# Mutating a minibinder against an RNase H type-1 domain-containing protein

The target was an RNase H type-1 domain-containing protein from Maleae.

Target sequence: MKVNVDASWIASSKSGYAGVVIRDHAGKFVAAKSGRVGAPSVAAAEAAAILLGCELAKELELESIIVESDSQENILNLTQGHLRGRWEAFPVISKALRLRGVFQDCRWSWVPRSANLAAHVLASRSNPEMCDVTWVNLPPSSLVHVLNKDGLPCPP

Starting binder sequence: SLEKIIDNIFDESKSMDELHDKMAEVVHVAEKKDLLKVLKKVLKKQIKKGAKSKLIAEKIQFLADFVRFMEN

In silico complex, binder last:
Amino acid sequence: MKVNVDASWIASSKSGYAGVVIRDHAGKFVAAKSGRVGAPSVAAAEAAAILLGCELAKELELESIIVESDSQENILNLTQGHLRGRWEAFPVISKALRLRGVFQDCRWSWVPRSANLAAHVLASRSNPEMCDVTWVNLPPSSLVHVLNKDGLPCPP
Amino acid sequence: SLEKIIDNIFDESKSMDELHDKMAEVVHVAEKKDLLKVLKKVLKKQIKKGAKSKLIAEKIQFLADFVRFMEN
């Protein structure tokens, strides 16, 4: 299962939204979630999106996941465990690392924004009425056209 | 005070999830230098008291790791 995550963040309010999209190896939609984020920095907001993705995957009882984020800083901290980064993200990164143990296999991968469009759209278009909502098996209408663009099946 | 807040978070958290969540709230409002000084003080006090349970040992490890991360 691939878990794509992203967050929108507004510096003046130190808040925004996290978006999570889960697809299988064929690129078929499995689930999505949006959630409100309060964070002191964009790095902390993106870390919160990673945690939200892990939590959704746990809720769905997925055994093997690859979490994909366009935050190089957070992905490096997760994969190497001690790289220098934004200190504000540490409590959230530490929680994600602890949650890793509930899966048979959990990997962290950096991806460019162009391979993360569905999560980006969900995070950017979230609003109070769409916040804290989970979609299973049927995507939100706002994602349908984007899922066809970045959800193409990966070659084996 | 920030020290009292961190002492209360350490003592009152019933799980590591609760500790993580409350610490994430603190980083939202605290300044790095102030928080680092307080975390070092609280860490030193808790090491001196000793780990009387697995949860307390995990909380101490979290503080130690956070201090180490902030100093890098």
């Amino acid at each position: 299962m691939k878990v794509n995550v992203d967050a929108s963040w507004i510096a003046s309010s130190k808040s925004g939204y996290a978006g999570v999209v889960i697809r299988d190896h064929a690129g078929k939609f499995v689930a999505a979630k949006s959630g409100r984020v309060g964070a002191p920095s964009v790095a902390a907001a993106e870390a919160a999106a990673i945690l939200l993705g892990c939590e959704l995957a746990k809720e769905l009882e997925l055994e093997s996941i690859i979490v994909e984020s366009d935050s190089q800083e957070n992905i490096l901290n997760l994969t190497q465990g001690h790289l220098r980064g934004r200190w504000e993200a540490f409590p959230v990164i530490s929680k994600a690392l602890r949650l890793r143990g509930v899966f048979q296999d959990c990997r962290w991968s950096w991806v460019p924004r162009s391979a993360n469009l569905a999560a980006h759209v969900l995070a950017s278009r979230s609003n109070p009425e769409m916040c804290d909502v989970t979609w299973v098996n049927l995507p939100p209408s706002s994602l349908v056209h984007v899922l066809n663009k970045d959800g193409l099946p990966c070659p084996p | 005070s920030l020290e009292k807040i961190i002492d209360n978070i350490f003592d009152e958290s019933k799980s590591m999830d609760e500790l993580h969540d409350k610490m994430a709230e603190v980083v939202h409002v605290a300044e790095k230098k102030d928080l680092l000084k307080v975390l070092k003080k609280v860490l030193k006090k808790q090491i001196k008291k000793g780990a009387k349970s697995k949860l307390i040992a995990e909380k101490i490890q979290f503080l130690a790791d956070f201090v180490r991360f902030m100093e890098n």

Every structure and every statement about binding here comes from computation, not experiment.

## Trial 1: L35K

In the starting design, which served as the first baseline, L35 of binder helix 3 rested against target W87. With lysine there, the binder was predicted to bind far more weakly, and the mutation was dropped. The model found no reliable pose, perhaps because a charged group is costly to bury beside the tryptophan ring.

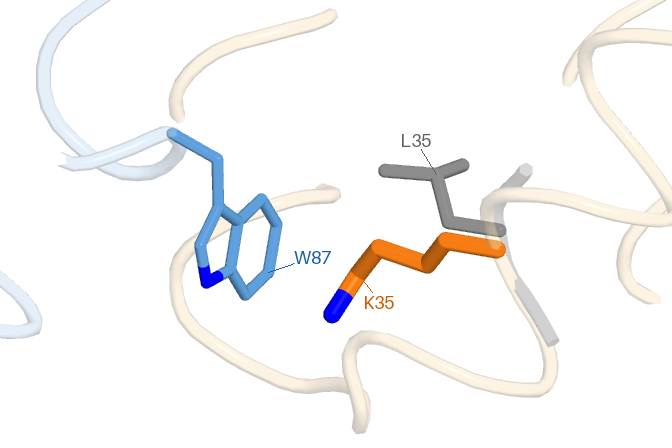
Binder mutation L35K beside target W87, with the old side chain in gray, the new one in orange and the target in blue. In every panel, a dashed line is a polar contact in that particular model; the text counts only contacts that most of the models share.

## Trial 2: E58S

E58, on binder helix 4, only grazed target R98. Replacing it with serine left predicted binding about the same, and the baseline stood. S58 made no lasting target contact, but binder D17 gained a salt bridge to R98, which may have offset any loss.

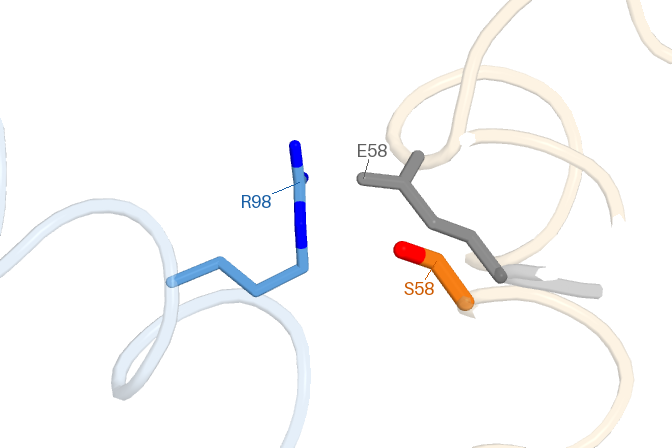
Binder mutation E58S near target R98.

## Trial 3: M16E and D17E

On binder helix 2, M16 lay against target R98 and D17 against target K95. Changing both to glutamate was disfavored by the calculation, so neither mutation was kept. No dependable pose emerged to explain the result or separate their effects. Adding negative charge near basic target residues was evidently not enough.

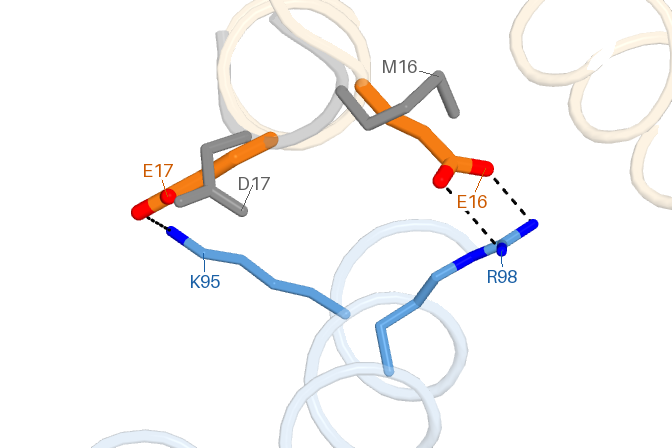
Binder mutations M16E and D17E with target K95 and R98.

## Trial 4: H28M

H28, on binder helix 2, touched target strand residues K14, G38 and A39 and loop residue P40. The methionine variant was predicted to bind more tightly and became the baseline. M28 retained G38, A39 and P40 but no longer touched K14. A flexible, nonpolar chain probably suited these small residues better than a polar imidazole ring.

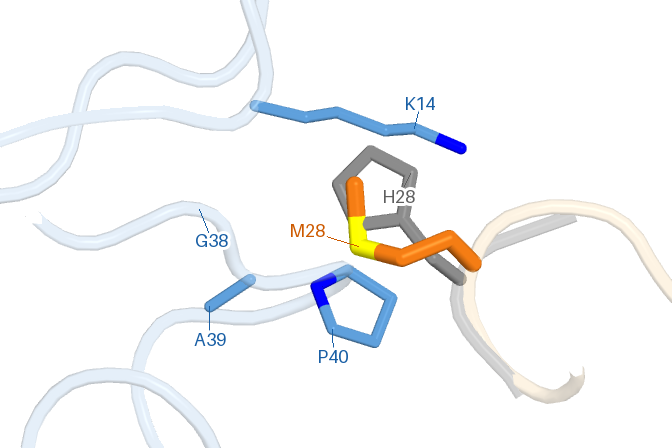
Binder mutation H28M with target K14, G38, A39 and P40.

## Trial 5: L35T

Binder L35, still against target W87, was next changed to threonine. The model rated binding about as likely as before, and leucine stayed. T35 maintained the W87 contact, while binder M28 picked up target K14. Set beside L35K, this suggested that the site tolerated a smaller, somewhat polar residue much better than a long, charged one.

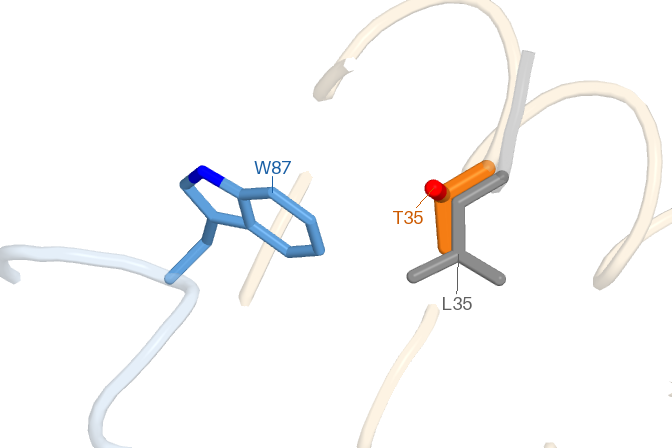
Binder mutation L35T beside target W87.

## Trial 6: D65E

D65, on binder helix 4, leaned on target F90. Lengthening it to glutamate made little difference to predicted binding, and the mutation was not retained. E65 still met F90, and binder M28 again reached target K14. The extra methylene preserved the charge and apparently added nothing useful against the ring.

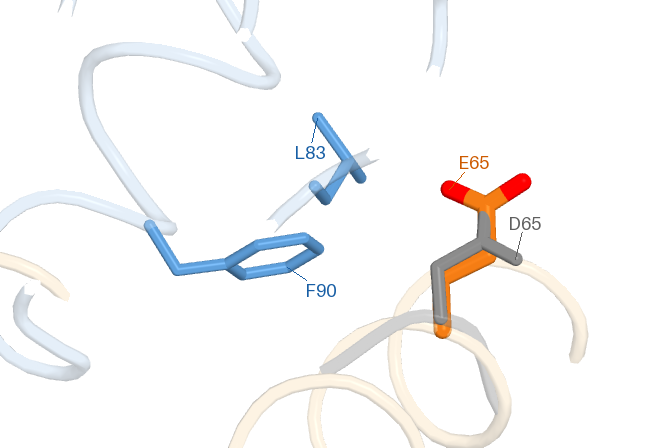
Binder mutation D65E with target L83 and F90.

## Trial 7: K32R

K32, on binder helix 3, lay along target W87. The calculation had no clear preference between arginine and lysine, so the baseline was unchanged. R32 also contacted W87. Both residues carry a positive charge on a long aliphatic stem, which may have made them interchangeable here.

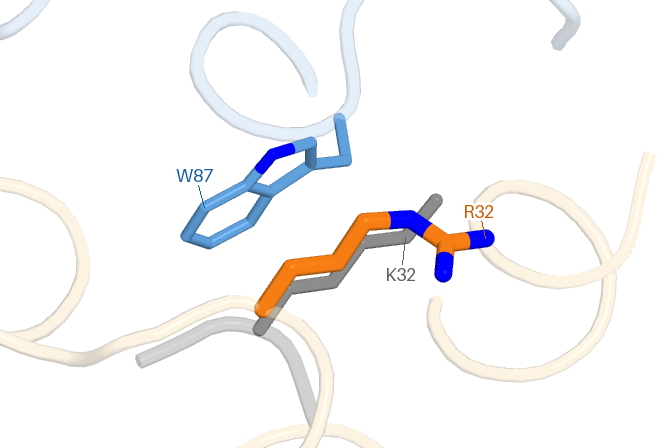
Binder mutation K32R beside target W87.

## Trial 8: F69E

F69, on binder helix 4, spread across target N77, L83, R84, G85, W87 and F90. With glutamate in its place, predicted binding was essentially unchanged, and the mutation was set aside. E69 touched L83, W87 and F90 and formed a hydrogen bond to the G85 backbone. That bond may have compensated for lost packing, or the ring may have contributed little despite its reach.

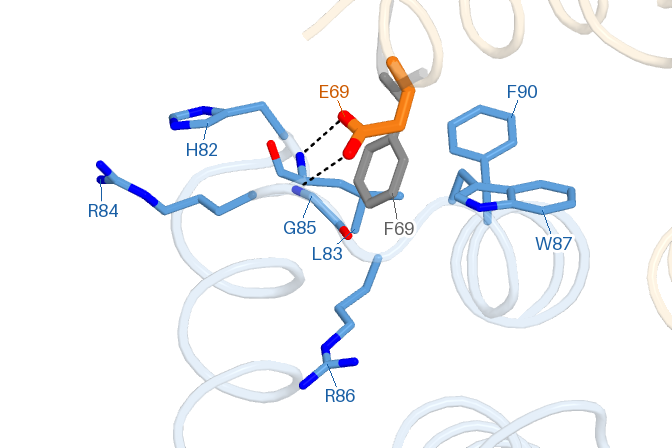
Binder mutation F69E with target residues H82 through W87 and F90.

## Trial 9: H20F

H20, on binder helix 2, formed a hydrogen bond to target S94 and pressed against S94, K95 and R98. Phenylalanine was favored by the calculation, and this variant became the baseline. F20 packed against the same residues without the hydrogen bond, while binder F62 lost contact with target P91. The larger nonpolar ring probably covered the aliphatic stems of K95 and R98 well enough to outweigh both losses.

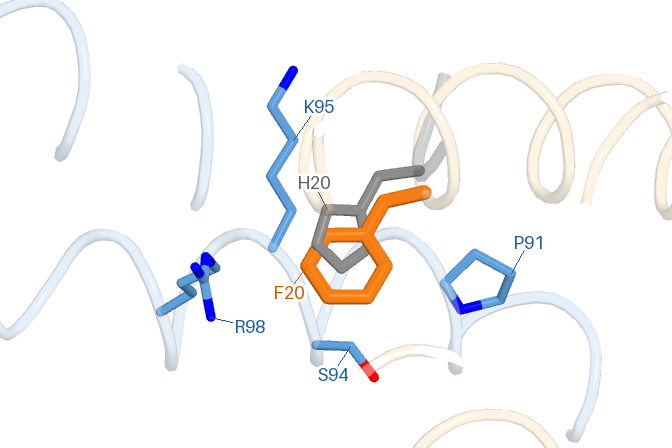
Binder mutation H20F with target P91, S94, K95 and R98.

## Trial 10: I9V and F69S

I9, on binder helix 1, had no stable target contact, whereas binder F69 touched target N77, L83 through W87, and F90. With valine at 9 and serine at 69, the design was more likely to bind, by the model, and both mutations entered the baseline.

V9 remained away from the target, S69 touched only F90, and binder F62 regained target P91. Removing the ring may have let helix 4 settle differently, or valine may have adjusted the binder's own packing. Neither mutation was tested alone, so the gain belonged to the pair.

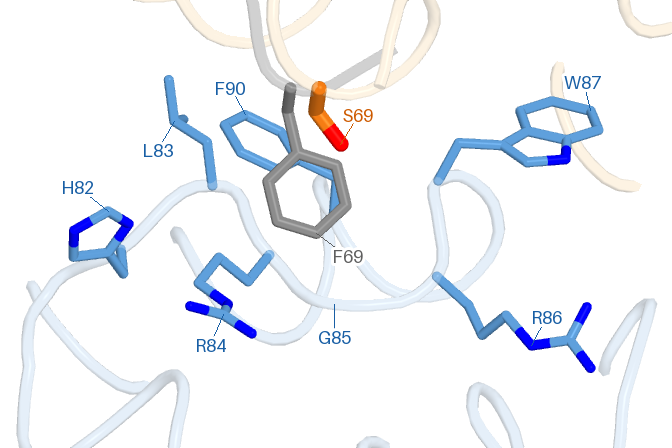
Binder mutation F69S with target residues H82 through W87 and F90.

## Trial 11: D7S and K22R

Neither D7 on binder helix 1 nor K22 on helix 2 engaged the target consistently. Changing them to serine and arginine had no clear effect on predicted binding, and the baseline held. The new side chains also stayed out of the interface, the likely reason for the indifference.

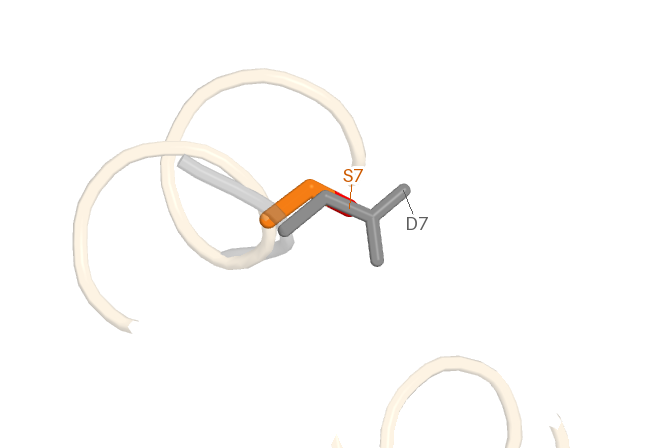
Binder mutation D7S, with no target residue close enough to be drawn.

## Trial 12: F20Q

Binder F20, which covered target S94, K95 and R98, was changed to glutamine. The variant was predicted to bind more weakly, so phenylalanine remained. Q20 formed hydrogen bonds to S94 and R98 and packed against S94 and K95. Meanwhile, R98 exchanged its salt bridge with binder E58 for one with binder D17. As the histidine comparison had also suggested, nonpolar coverage seemed to matter more here than hydrogen bonding.

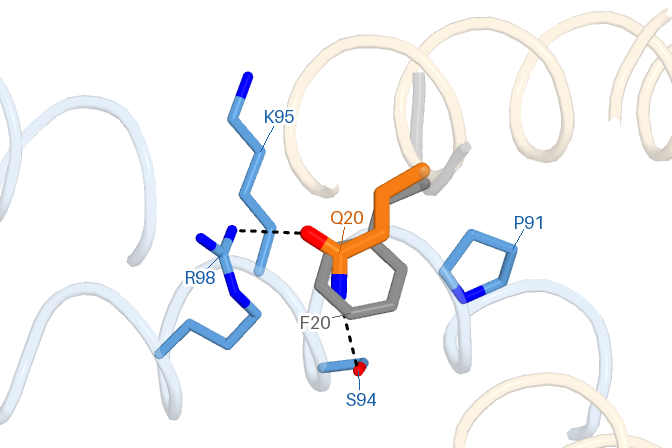
Binder mutation F20Q with target P91, S94, K95 and R98.

## Trial 13: K48R

K48, on binder helix 3, had no persistent contact with the target. Arginine was neither favored nor disfavored by the calculation and was not adopted. R48 made no steady contact either, consistent with a charge-preserving swap outside the interface.

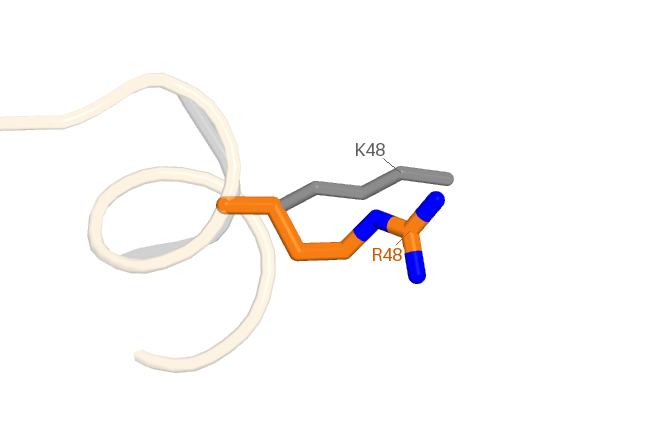
Binder mutation K48R, with no target residue near enough to show.

## Trial 14: E58D and D65K

On binder helix 4, E58 formed a salt bridge with target R98, and D65 touched target F90. Aspartate at 58 with lysine at 65 made binding less likely, by the model, and both were discarded.

The shorter D58 lost the bridge, while K65 still met F90. The lost bridge may have mattered, although E58S had been tolerated earlier, when E58 barely reached R98 and binder D17 could step in. The charge reversal at 65 could equally have been responsible.

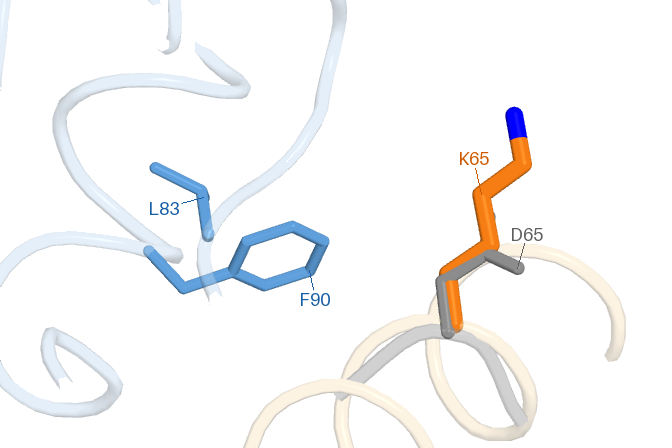
Binder mutation D65K with target L83 and F90.

## Trial 15: A24F and S69I

A24, on binder helix 2, just brushed target P91 and V92, and binder S69 touched target F90. Introducing phenylalanine at 24 and isoleucine at 69 left predicted binding roughly level, so neither was carried forward.

F24 reached target A39, P40, A44 and V92, and I69 met target L83, G85, W87 and F90. The contacts did not explain why this broader packing brought no gain, and opposing effects of the two mutations could not be excluded.

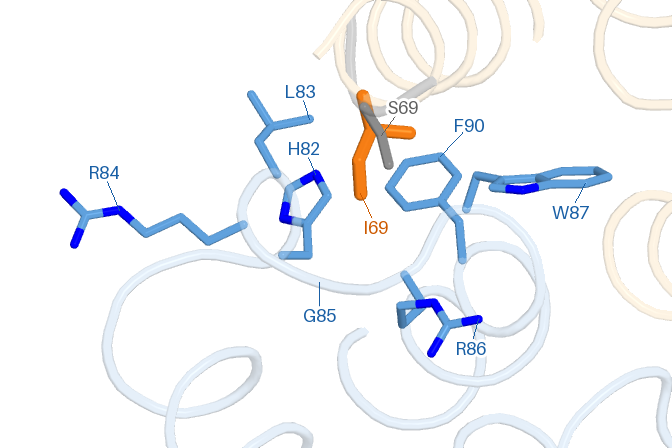
Binder mutation S69I with target residues H82 through W87 and F90.

## Trial 16: K4N and K22R

Binder K4, on helix 1, and K22, on helix 2, both lacked steady target contacts. With asparagine and arginine in their places, the design was about as likely to bind, by the model, and the baseline was retained. Neither replacement engaged the target, which probably left the interface undisturbed.

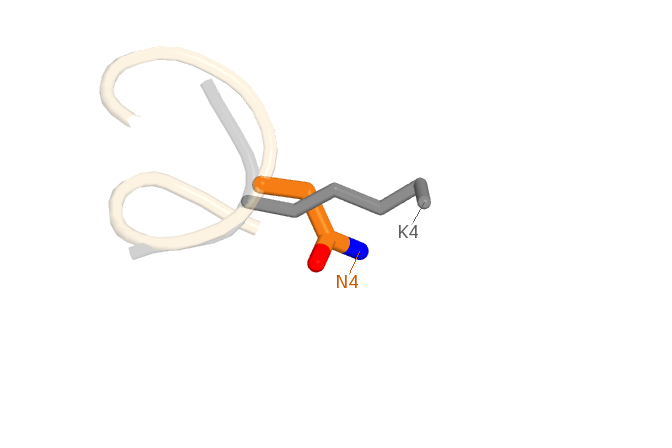
Binder mutation K4N, with no target residue within drawing range.

## Trial 17: L19V and K22R

L19 and K22 belonged to binder helix 2, but neither held a contact with the target. Substituting valine and arginine scarcely altered predicted binding, and the pair was not kept. V19 and R22 also stayed clear of the target. Binder S69 gained a contact with target L83, apparently of little consequence.

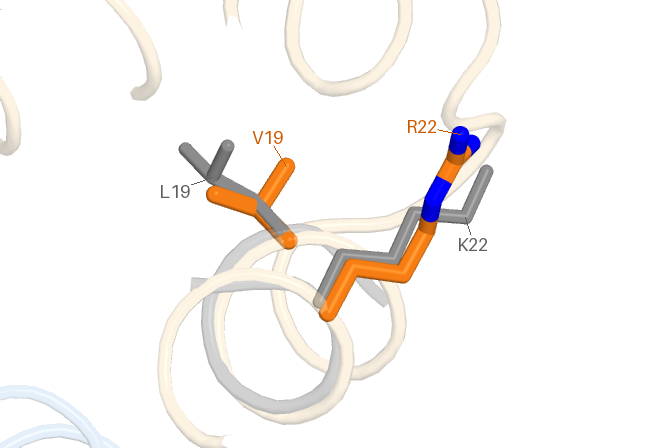
Binder mutations L19V and K22R, with no target residue close enough to appear.

## Trial 18: K37R

K37, on binder helix 3, made no regular contact with the target. The arginine variant was predicted to bind about as tightly as the baseline, which stayed in place. R37 likewise found no target partner, so this conservative mutation probably had little to influence.

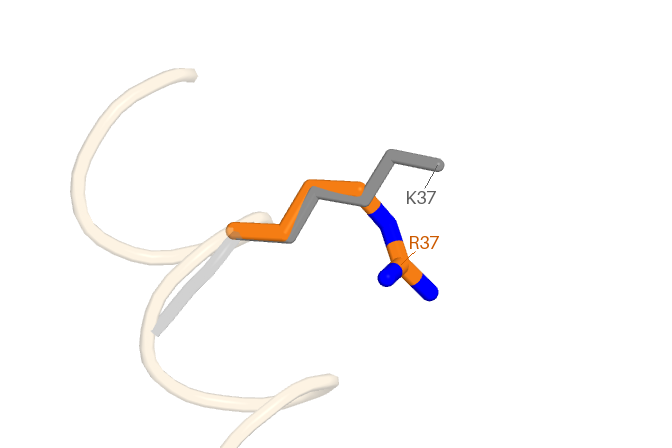
Binder mutation K37R, with no target residue nearby to draw.

## The final design and what the target wants

The best design was the baseline established in trial 10, carrying I9V, H20F, H28M and F69S. It was predicted to bind far more tightly than the starting design, and its interface was modelled with confidence.

Final binder sequence: SLEKIIDNVFDESKSMDELFDKMAEVVMVAEKKDLLKVLKKVLKKQIKKGAKSKLIAEKIQFLADFVRSMEN

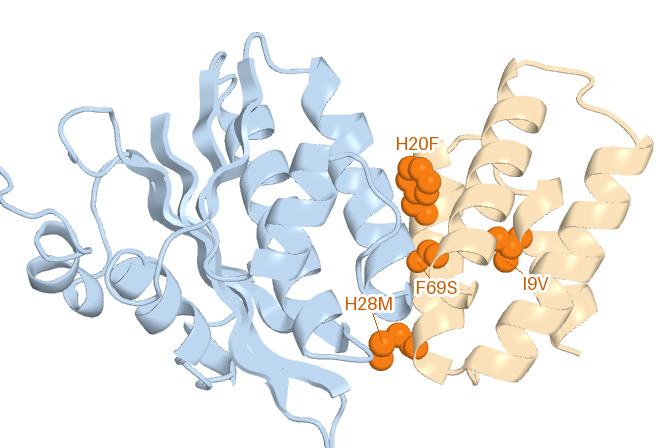
The final complex, with the target in pale blue, the binder in pale orange and side chains that differ from the start as orange spheres.

The predictions favored a largely nonpolar face against the helical target residues W87, F90 and P91. Binder M23, V27, L35, F62, F66 and M70 supplied it, with K32 lying along W87. Of these, only 32 and 35 were varied. Position 32 accepted either basic residue, while 35 accepted leucine or threonine and was strongly disfavored as lysine.

The clearest predicted gains came from replacing histidines with nonpolar residues: an aromatic ring at binder position 20 against target S94, K95 and R98, and a flexible methionine at 28 against target G38, A39 and P40. Binder position 69 did not need bulk, and serine was favored there in combination with I9V.

Around target K95 and R98, the preferred design kept salt bridges from binder D21 and E58, respectively, with packing from M16 and D17. The calculations argued against a polar residue in place of F20, against M16E with D17E, and against E58D with D65K. Broader packing or an added hydrogen bond did not by itself improve predicted binding, and trials confined to positions away from the target left it about the same.